# Fitting a nanobody to a bacterial glyoxalase-family protein

The starting design was a 113-residue nanobody (VHH), set against a bacterial protein of the glyoxalase/bleomycin resistance/extradiol dioxygenase family. Every structure and binding effect described here was predicted by computer, not measured in a laboratory.

Target sequence: MIASLNPFLNFAGDAKAAIALYEKALGAKVEAIMPWTAEMMGGGDVPPGMTDKVMYAKLAIGNGAIELSDVPPGIEVGVGNNHQVILHIETPDKLDKIFNALGDGGEVQMPPENMFWGARYAKLVDRFGISWAFHCQLEPPPQ

Starting nanobody: QVQLVESGGGLVQPGRSLRLSCAASGYDLHFIVSAWYRQAPGKQRELVASIVLWDYTTYADSVKGRFTISRDNGKNTVYLQMNSLKPEDTAVYYCNVNVGEYWGQGTQVTVSS

Folding the sequences together gives this model.
Amino acid sequence: MIASLNPFLNFAGDAKAAIALYEKALGAKVEAIMPWTAEMMGGGDVPPGMTDKVMYAKLAIGNGAIELSDVPPGIEVGVGNNHQVILHIETPDKLDKIFNALGDGGEVQMPPENMFWGARYAKLVDRFGISWAFHCQLEPPPQ
Amino acid sequence: QVQLVESGGGLVQPGRSLRLSCAASGYDLHFIVSAWYRQAPGKQRELVASIVLWDYTTYADSVKGRFTISRDNGKNTVYLQMNSLKPEDTAVYYCNVNVGEYWGQGTQVTVSS
């Protein structure tokens, strides 16, 4: 049985800045954070350049969560275009505000628009390379 | 509640191998930091090996090249492969996850001729 499903986001050393953006733009709350420290490693050496970077964090967002990590050297962080994290947002005004805040320094894929299926929809890649979609139900579909 | 169960200890001759397992029970817990510690009678508990996210590992100098830590997150299980065992490896071995948050009850390893 699957107990839960959360996106896991990989960063190349700037996860603290990403957490700050998600706190500001998404109202994310840090539920857990574990740094790359010798103590966390049981006394062993921290990977080069990783001291106090984020080994693991979990952020609560709405009634869901995301998990994330700064990957150590030797692991590639690629940016793909065949997936995204979707945010279901309660009002069009909130969608537009979140879109503008989260997209600062990023790339707009689809600006917020009212779609033929009765939703306001948008897509962006944030400045850390994470792909986001935004959905807000507008009205019941026409019959 | 989370419970950790070690297994695979025993009495073996020097130069032989053992494989320890540490399985979580109670509910599924993603192991972010997992470690094996050991404690011989009258001695302080010491780190043997750790494995963290991204499979980054560390080892005590006394076991490097002989012991290998690994995990299977699908089974919520951490392993310690112990090769070329020496009498000085005799101890109770404990698994630990998330930096002391959860501990097992220990499994005895005795290496004796």

Positions are numbered sequentially along each chain, not by an antibody scheme. The nanobody sat with CDR2 making most of the contacts. Its V52, L53 and W54 lay across the target's strands and neighbouring loops, while its S50, Y56 and T58 hydrogen-bonded to the target's backbone at M41 and D45. From CDR1, I32 rested on target M34 and Y56. The nanobody's V33 and V99 met target M40 on a short helix, and framework residue L47 touched target G42.

Each variant was built on the running best, initially the starting design, and compared with it.

## CDR3 and the aromatic residues of CDR2

The first mutation, N98D, replaced a CDR3 asparagine that only grazed target M34. The variant was predicted to bind no differently from the running best, and it was not kept. The aspartate made no lasting contact with the target, which suggests that this position lay far enough toward the edge to tolerate a negative charge.

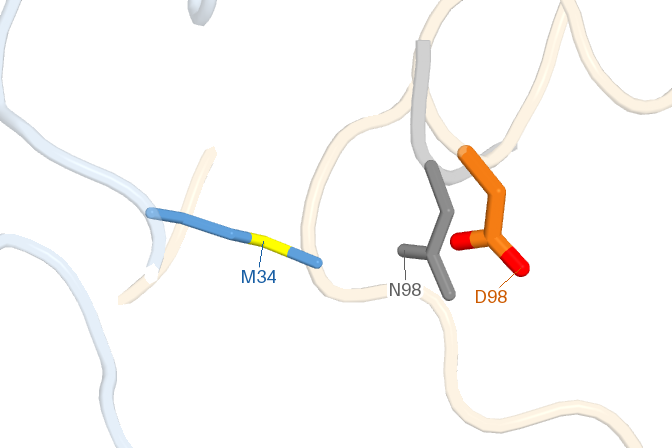
N98D near target M34, with the old side chain in gray, the new one in orange and the target's residues in blue. These views use one predicted model apiece and draw its polar contacts as dashes; only those that persist from model to model count as bonds in the text.

W54H changed a CDR2 tryptophan that lay against target N10, W36, S69, V71, P72 and I75 and hydrogen-bonded to S69. The predicted outcome was a loss of affinity, so the tryptophan stayed. The modelling did not settle on a reliable pose for this variant, leaving the histidine's contacts unknown and the cause of the loss uncertain.

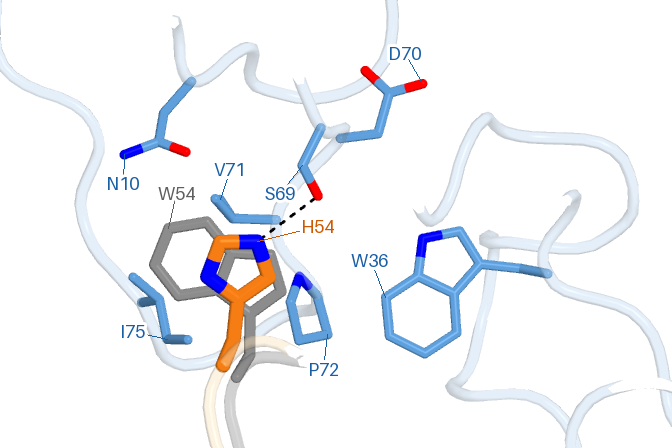
W54H among target N10, W36, S69, D70, V71, P72 and I75.

V99I enlarged a CDR3 valine that rested on target M40. Modelled binding paralleled that of the running best, which remained unchanged. The isoleucine still met M40, while the nanobody's V33 lost its own contact with that methionine. The extra carbon may simply have redistributed the packing.

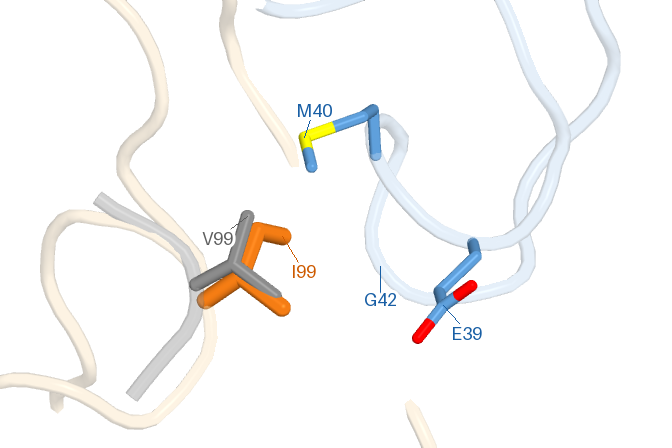
V99I beside target E39, M40 and G42.

The next variant paired V33M in CDR1 with Y56F in CDR2. The valine had touched target M40, and the tyrosine had lain against target W36, M41 and P47, with a hydrogen bond to the backbone of D45. Predicted affinity was preserved, and neither mutation was carried forward. The new methionine only brushed M40, while the phenylalanine kept the ring's packing without the hydrogen bond. That bond appeared dispensable here, although the two mutations could have offset each other.

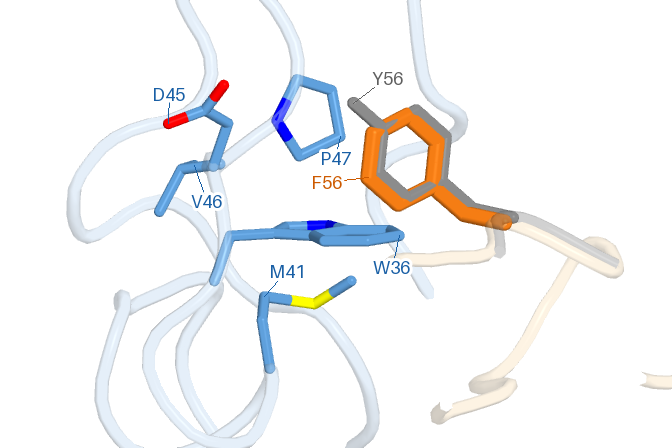
Y56F with target W36, M41, D45, V46 and P47.

## CDR2, the glycine-rich loop and the helix beside it

V52A and T58N came together, both in CDR2. The valine had sat against target W36, M41 and M55. The threonine had touched target G44, in a glycine-rich loop, and hydrogen-bonded to the backbone of M41. This variant was predicted to be a stronger binder, and it became the running best.

The alanine kept W36 and M41 but no longer reached M55. The asparagine lay against G44 and D45 and bonded to the backbone of D45 instead, while the nanobody's Y56 gained contact with target V46. CDR2 may have settled more comfortably against the loop, but neither mutation can be credited alone.

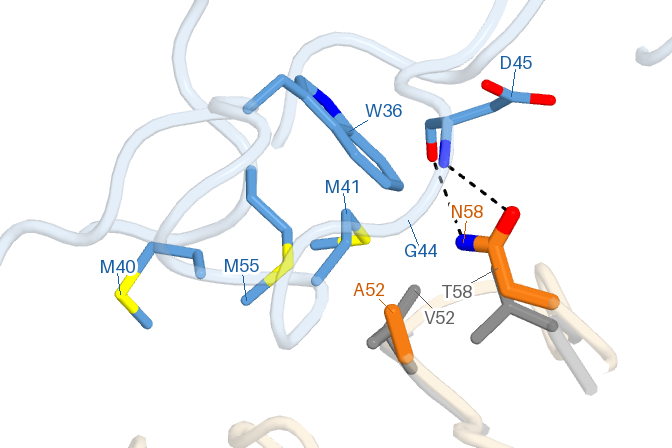
V52A and T58N with target W36, M40, M41, G44, D45 and M55.

L53Y put an aromatic ring in place of a CDR2 leucine that touched target M55 and Y56. Computed affinity fell, and the leucine was retained. The tyrosine kept both contacts and also reached target F8, but the nanobody's F31 lost its contact with that same residue. A likely reading is that leucine's size and shape suited this spot better than a long, rigid ring.

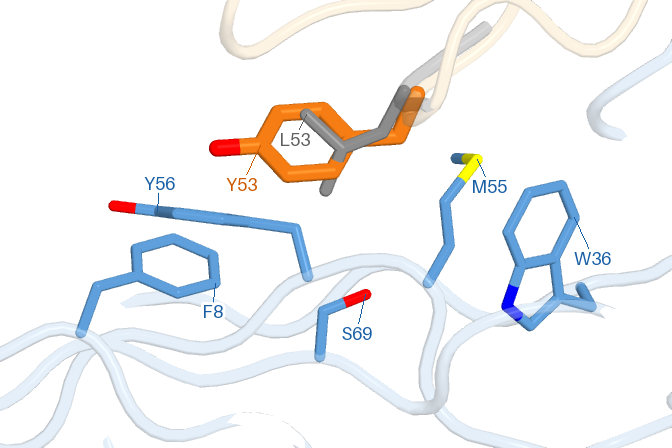
L53Y near target F8, W36, M55, Y56 and S69.

N58S shortened the recently introduced asparagine, which lay against target G44 and D45 and bonded to the backbone of D45. The variant outperformed the running best in predicted binding and took its place, so the design now carried A52 and S58.

The serine preserved all of the asparagine's contacts. Elsewhere, the nanobody's S50 gained packing against target M41 and its A52 reached target M55, while its W54 lost touch with target W36. Glycines leave a loop's backbone exposed, and a small hydroxyl side chain probably allowed a close approach while still supplying the hydrogen bond.

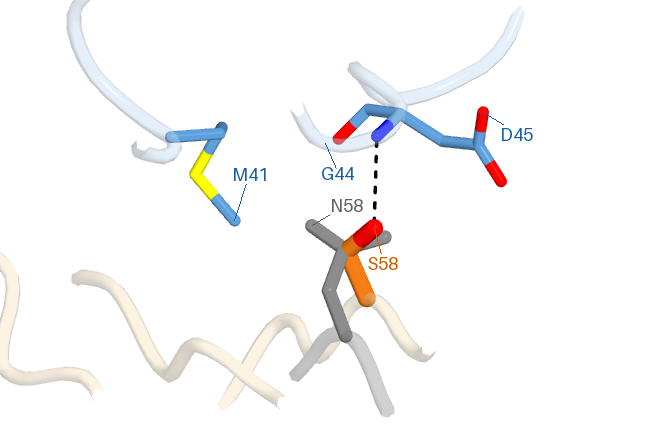
N58S beside target M41, G44 and D45.

V99L returned to the CDR3 valine, which by now touched target E39 as well as M40. Affinity was expected to hold steady, and the valine stayed. The leucine met the same residues. Together with the earlier isoleucine, this suggested that the helix surface accepted several aliphatic shapes without rewarding extra bulk.

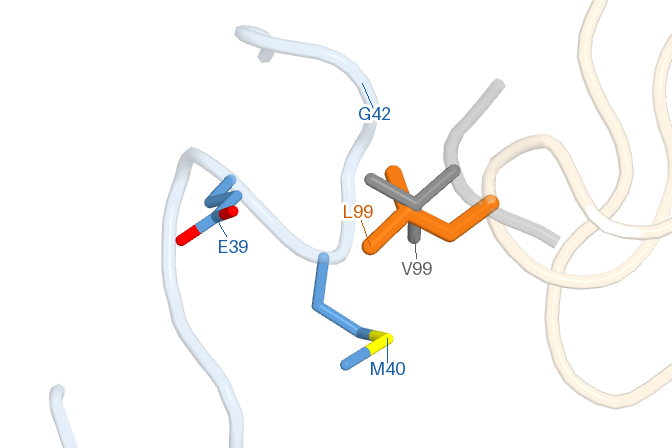
V99L beside target E39, M40 and G42.

L53A was combined with S58T. The leucine had rested on target M55 and Y56, and the serine had lain against target G44 and D45, bonding to the latter's backbone. The variant was predicted to be a much weaker binder than the running best and was set aside.

The alanine touched target W36 and M55 but not Y56, and the threonine stayed against the loop without the hydrogen bond. The nanobody's Y56 also lost a bond it had been making to the backbone of target V46, and its S50 stopped packing against target M41. Lost hydrophobic bulk at 53, an awkward methyl branch at 58, or both could have been responsible.

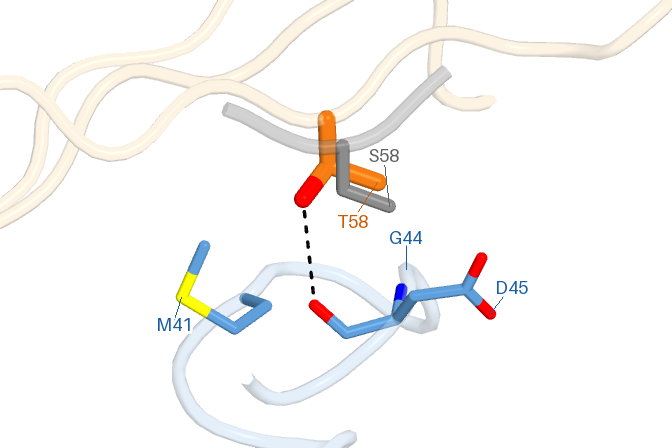
S58T beside target M41, G44 and D45.

## The tip of CDR2

W54H was tried again, now alongside A52 and S58. In this setting the tryptophan touched target N10, S69, V71, P72 and I75 and hydrogen-bonded to S69. The prediction was no change in affinity, and the running best stood.

The histidine lost N10 but kept the other contacts, including the hydrogen bond. As an aromatic ring with an NH group, it could plausibly do much of tryptophan's job. The contrast with the earlier attempt suggests that this depended on the surrounding CDR2 residues, though the uncertain pose of that variant limits the comparison.

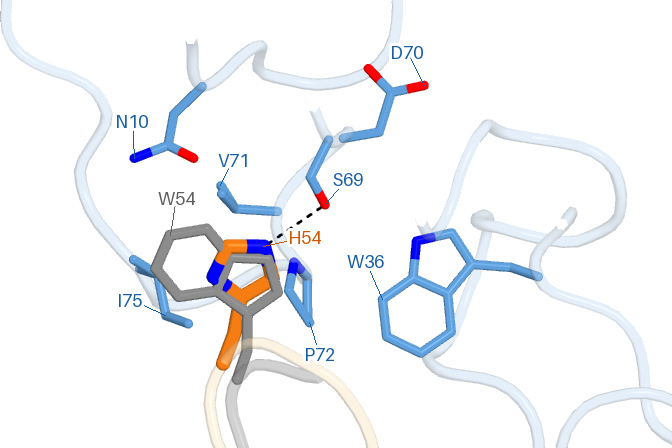
W54H with target N10, W36, S69, D70, V71, P72 and I75.

W54A cut the same tryptophan back to a methyl group, where its rings had spanned target N10, S69 and the loop from V71 to I75. In modelled binding, the variant fell far short of the running best and was dropped. The alanine touched only P72. Losing both the broad nonpolar surface and the bond to S69 probably explained the size of the effect.

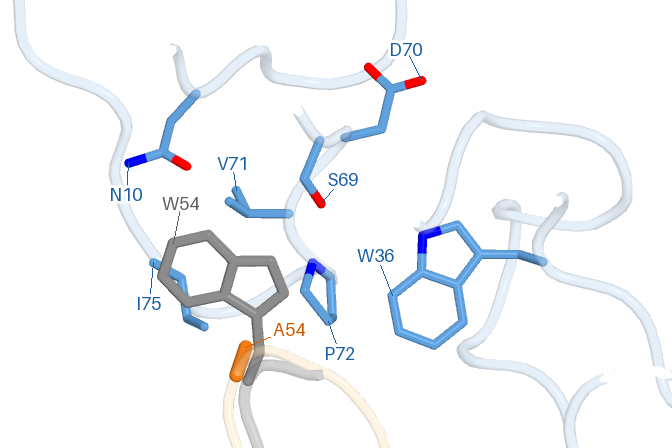
W54A with target N10, W36, S69, D70, V71, P72 and I75.

W54N placed a polar amide at that site, again replacing the tryptophan that covered the loop and bonded to target S69. Predicted affinity slipped, so the tryptophan remained. The asparagine reached target V71, P72 and I75 but did not engage S69. A polar group alone seemed insufficient: the side chains that did best here offered both a flat ring and that hydrogen bond.

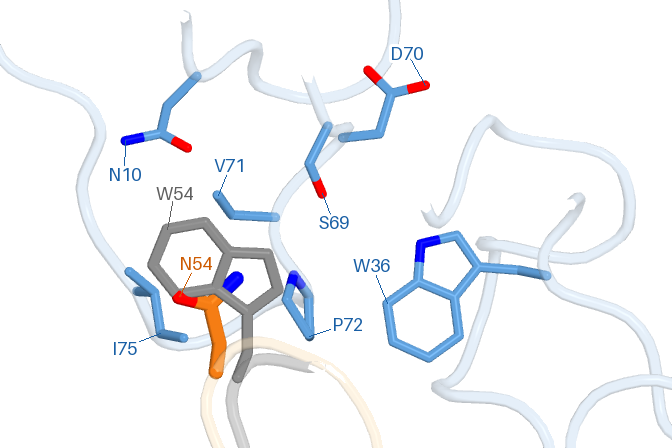
W54N with target N10, W36, S69, D70, V71, P72 and I75.

## CDR1 and its neighbours in CDR2

V33R replaced a CDR1 valine that now nestled among target M40, M41 and M55. The variant was predicted to bind more weakly than the running best and was not kept. The arginine hydrogen-bonded to the backbone of M40 but gave up the methionine packing, and the nanobody's S58 stopped packing against target D45. A long, charged side chain was probably a poor match for this greasy patch, where methionine had earlier been tolerated as part of a pair.

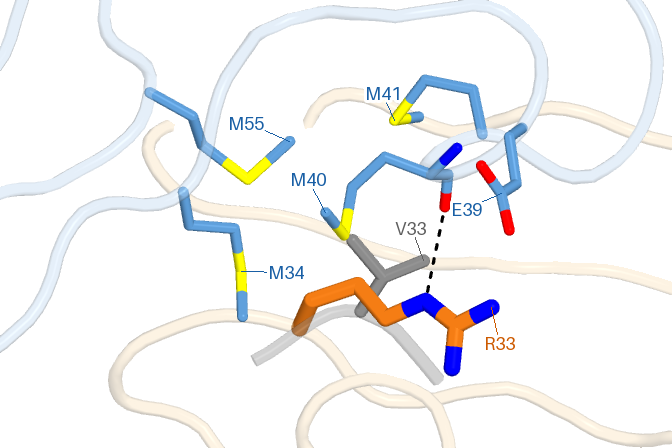
V33R near target M34, E39, M40, M41 and M55.

F31E exchanged a CDR1 phenylalanine, which lay against target F8 and Y56, for a glutamate. The computed result was a gain of affinity, making this the new running best. The glutamate had no persistent target contact, and the only addition was between the nanobody's L47 and target G43. These contacts do not readily explain the gain, though removing the ring may have let the nanobody sit slightly differently.

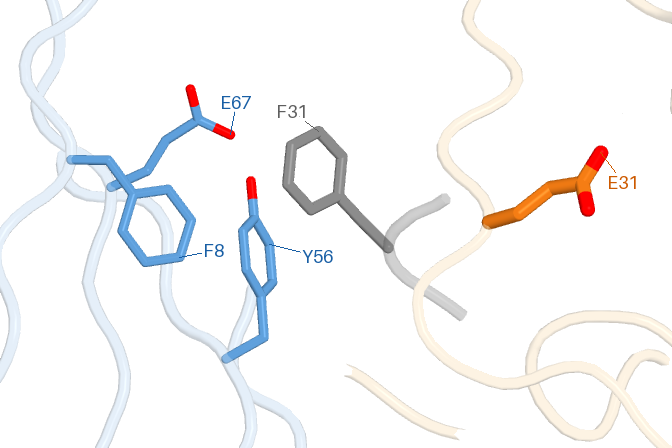
F31E near target F8, Y56 and E67.

L53F was paired with Y56F in CDR2. The leucine had touched target Y56. The nanobody's own tyrosine had lain against target W36, M41, V46 and P47, with a hydrogen bond to the backbone of V46. Predicted binding greatly underperformed that of the running best, and both mutations were discarded.

The nanobody's F53 met target F8 and S69 instead of target Y56. Its F56 kept the packing and added target D45 but could not make the hydrogen bond, and its L47 lost target G43. Since tyrosine at 53 had hurt on its own and Y56F had appeared in a neutral pair, the ring at 53 is a reasonable suspect. However, the bond to V46 was absent from that earlier setting and may also have mattered.

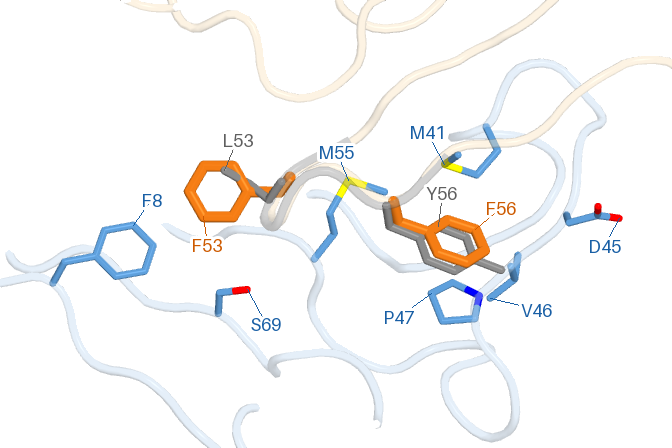
Y56F and L53F with target F8, M41, D45, V46, P47, M55 and S69.

## The assembled interface

The overall best design carried F31E, V52A and T58S, the last reached by way of asparagine. It was predicted to bind far better than the starting nanobody, and its interface was modelled with confidence.

Final nanobody: QVQLVESGGGLVQPGRSLRLSCAASGYDLHEIVSAWYRQAPGKQRELVASIALWDYTSYADSVKGRFTISRDNGKNTVYLQMNSLKPEDTAVYYCNVNVGEYWGQGTQVTVSS

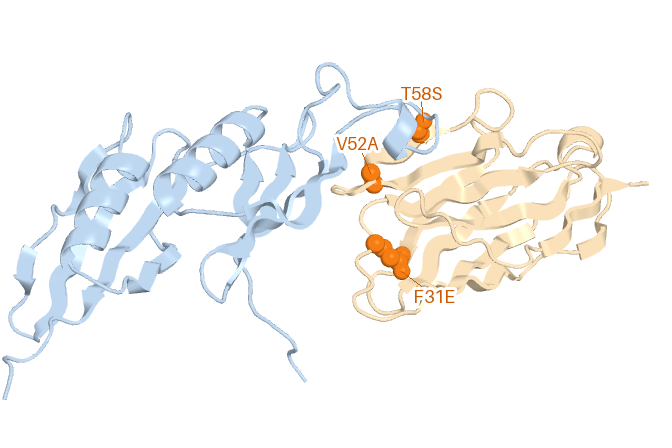
The final complex, with the target in pale blue, the nanobody in pale orange and the side chains that differ from the start as orange spheres.

## What this target wants from a binder

The predictions favor an interface carried by CDR2. Binder position 54 wants an aromatic ring that covers target V71, P72 and I75 and hydrogen-bonds to S69. Tryptophan was the dependable choice, and histidine matched it in only one setting. At 58, they favor a small serine bonding to the backbone of target D45. Leucine remained the preferred residue at 53, as did tyrosine at 56, where it packed against target W36, M41, V46 and P47. Alanine at 52 fitted among target W36, M41 and M55, although its benefit was never isolated.

Around this core, nonpolar side chains at binder positions 33 and 99 suit target M40, with no predicted reward for going beyond valine. Glutamate was favored over phenylalanine at 31, and position 98 tolerated aspartate. The binder's H30, I32, L47 and S50 also met the target in the final model but were never varied.

The predictions argue against alanine or asparagine at 54, arginine at 33 and aromatic rings at 53, and against combining alanine at 53 with threonine at 58. They favor compact side chains and backbone hydrogen bonds along the target's glycine-rich loop, with bulk reserved for places where a ring has a surface to lie on.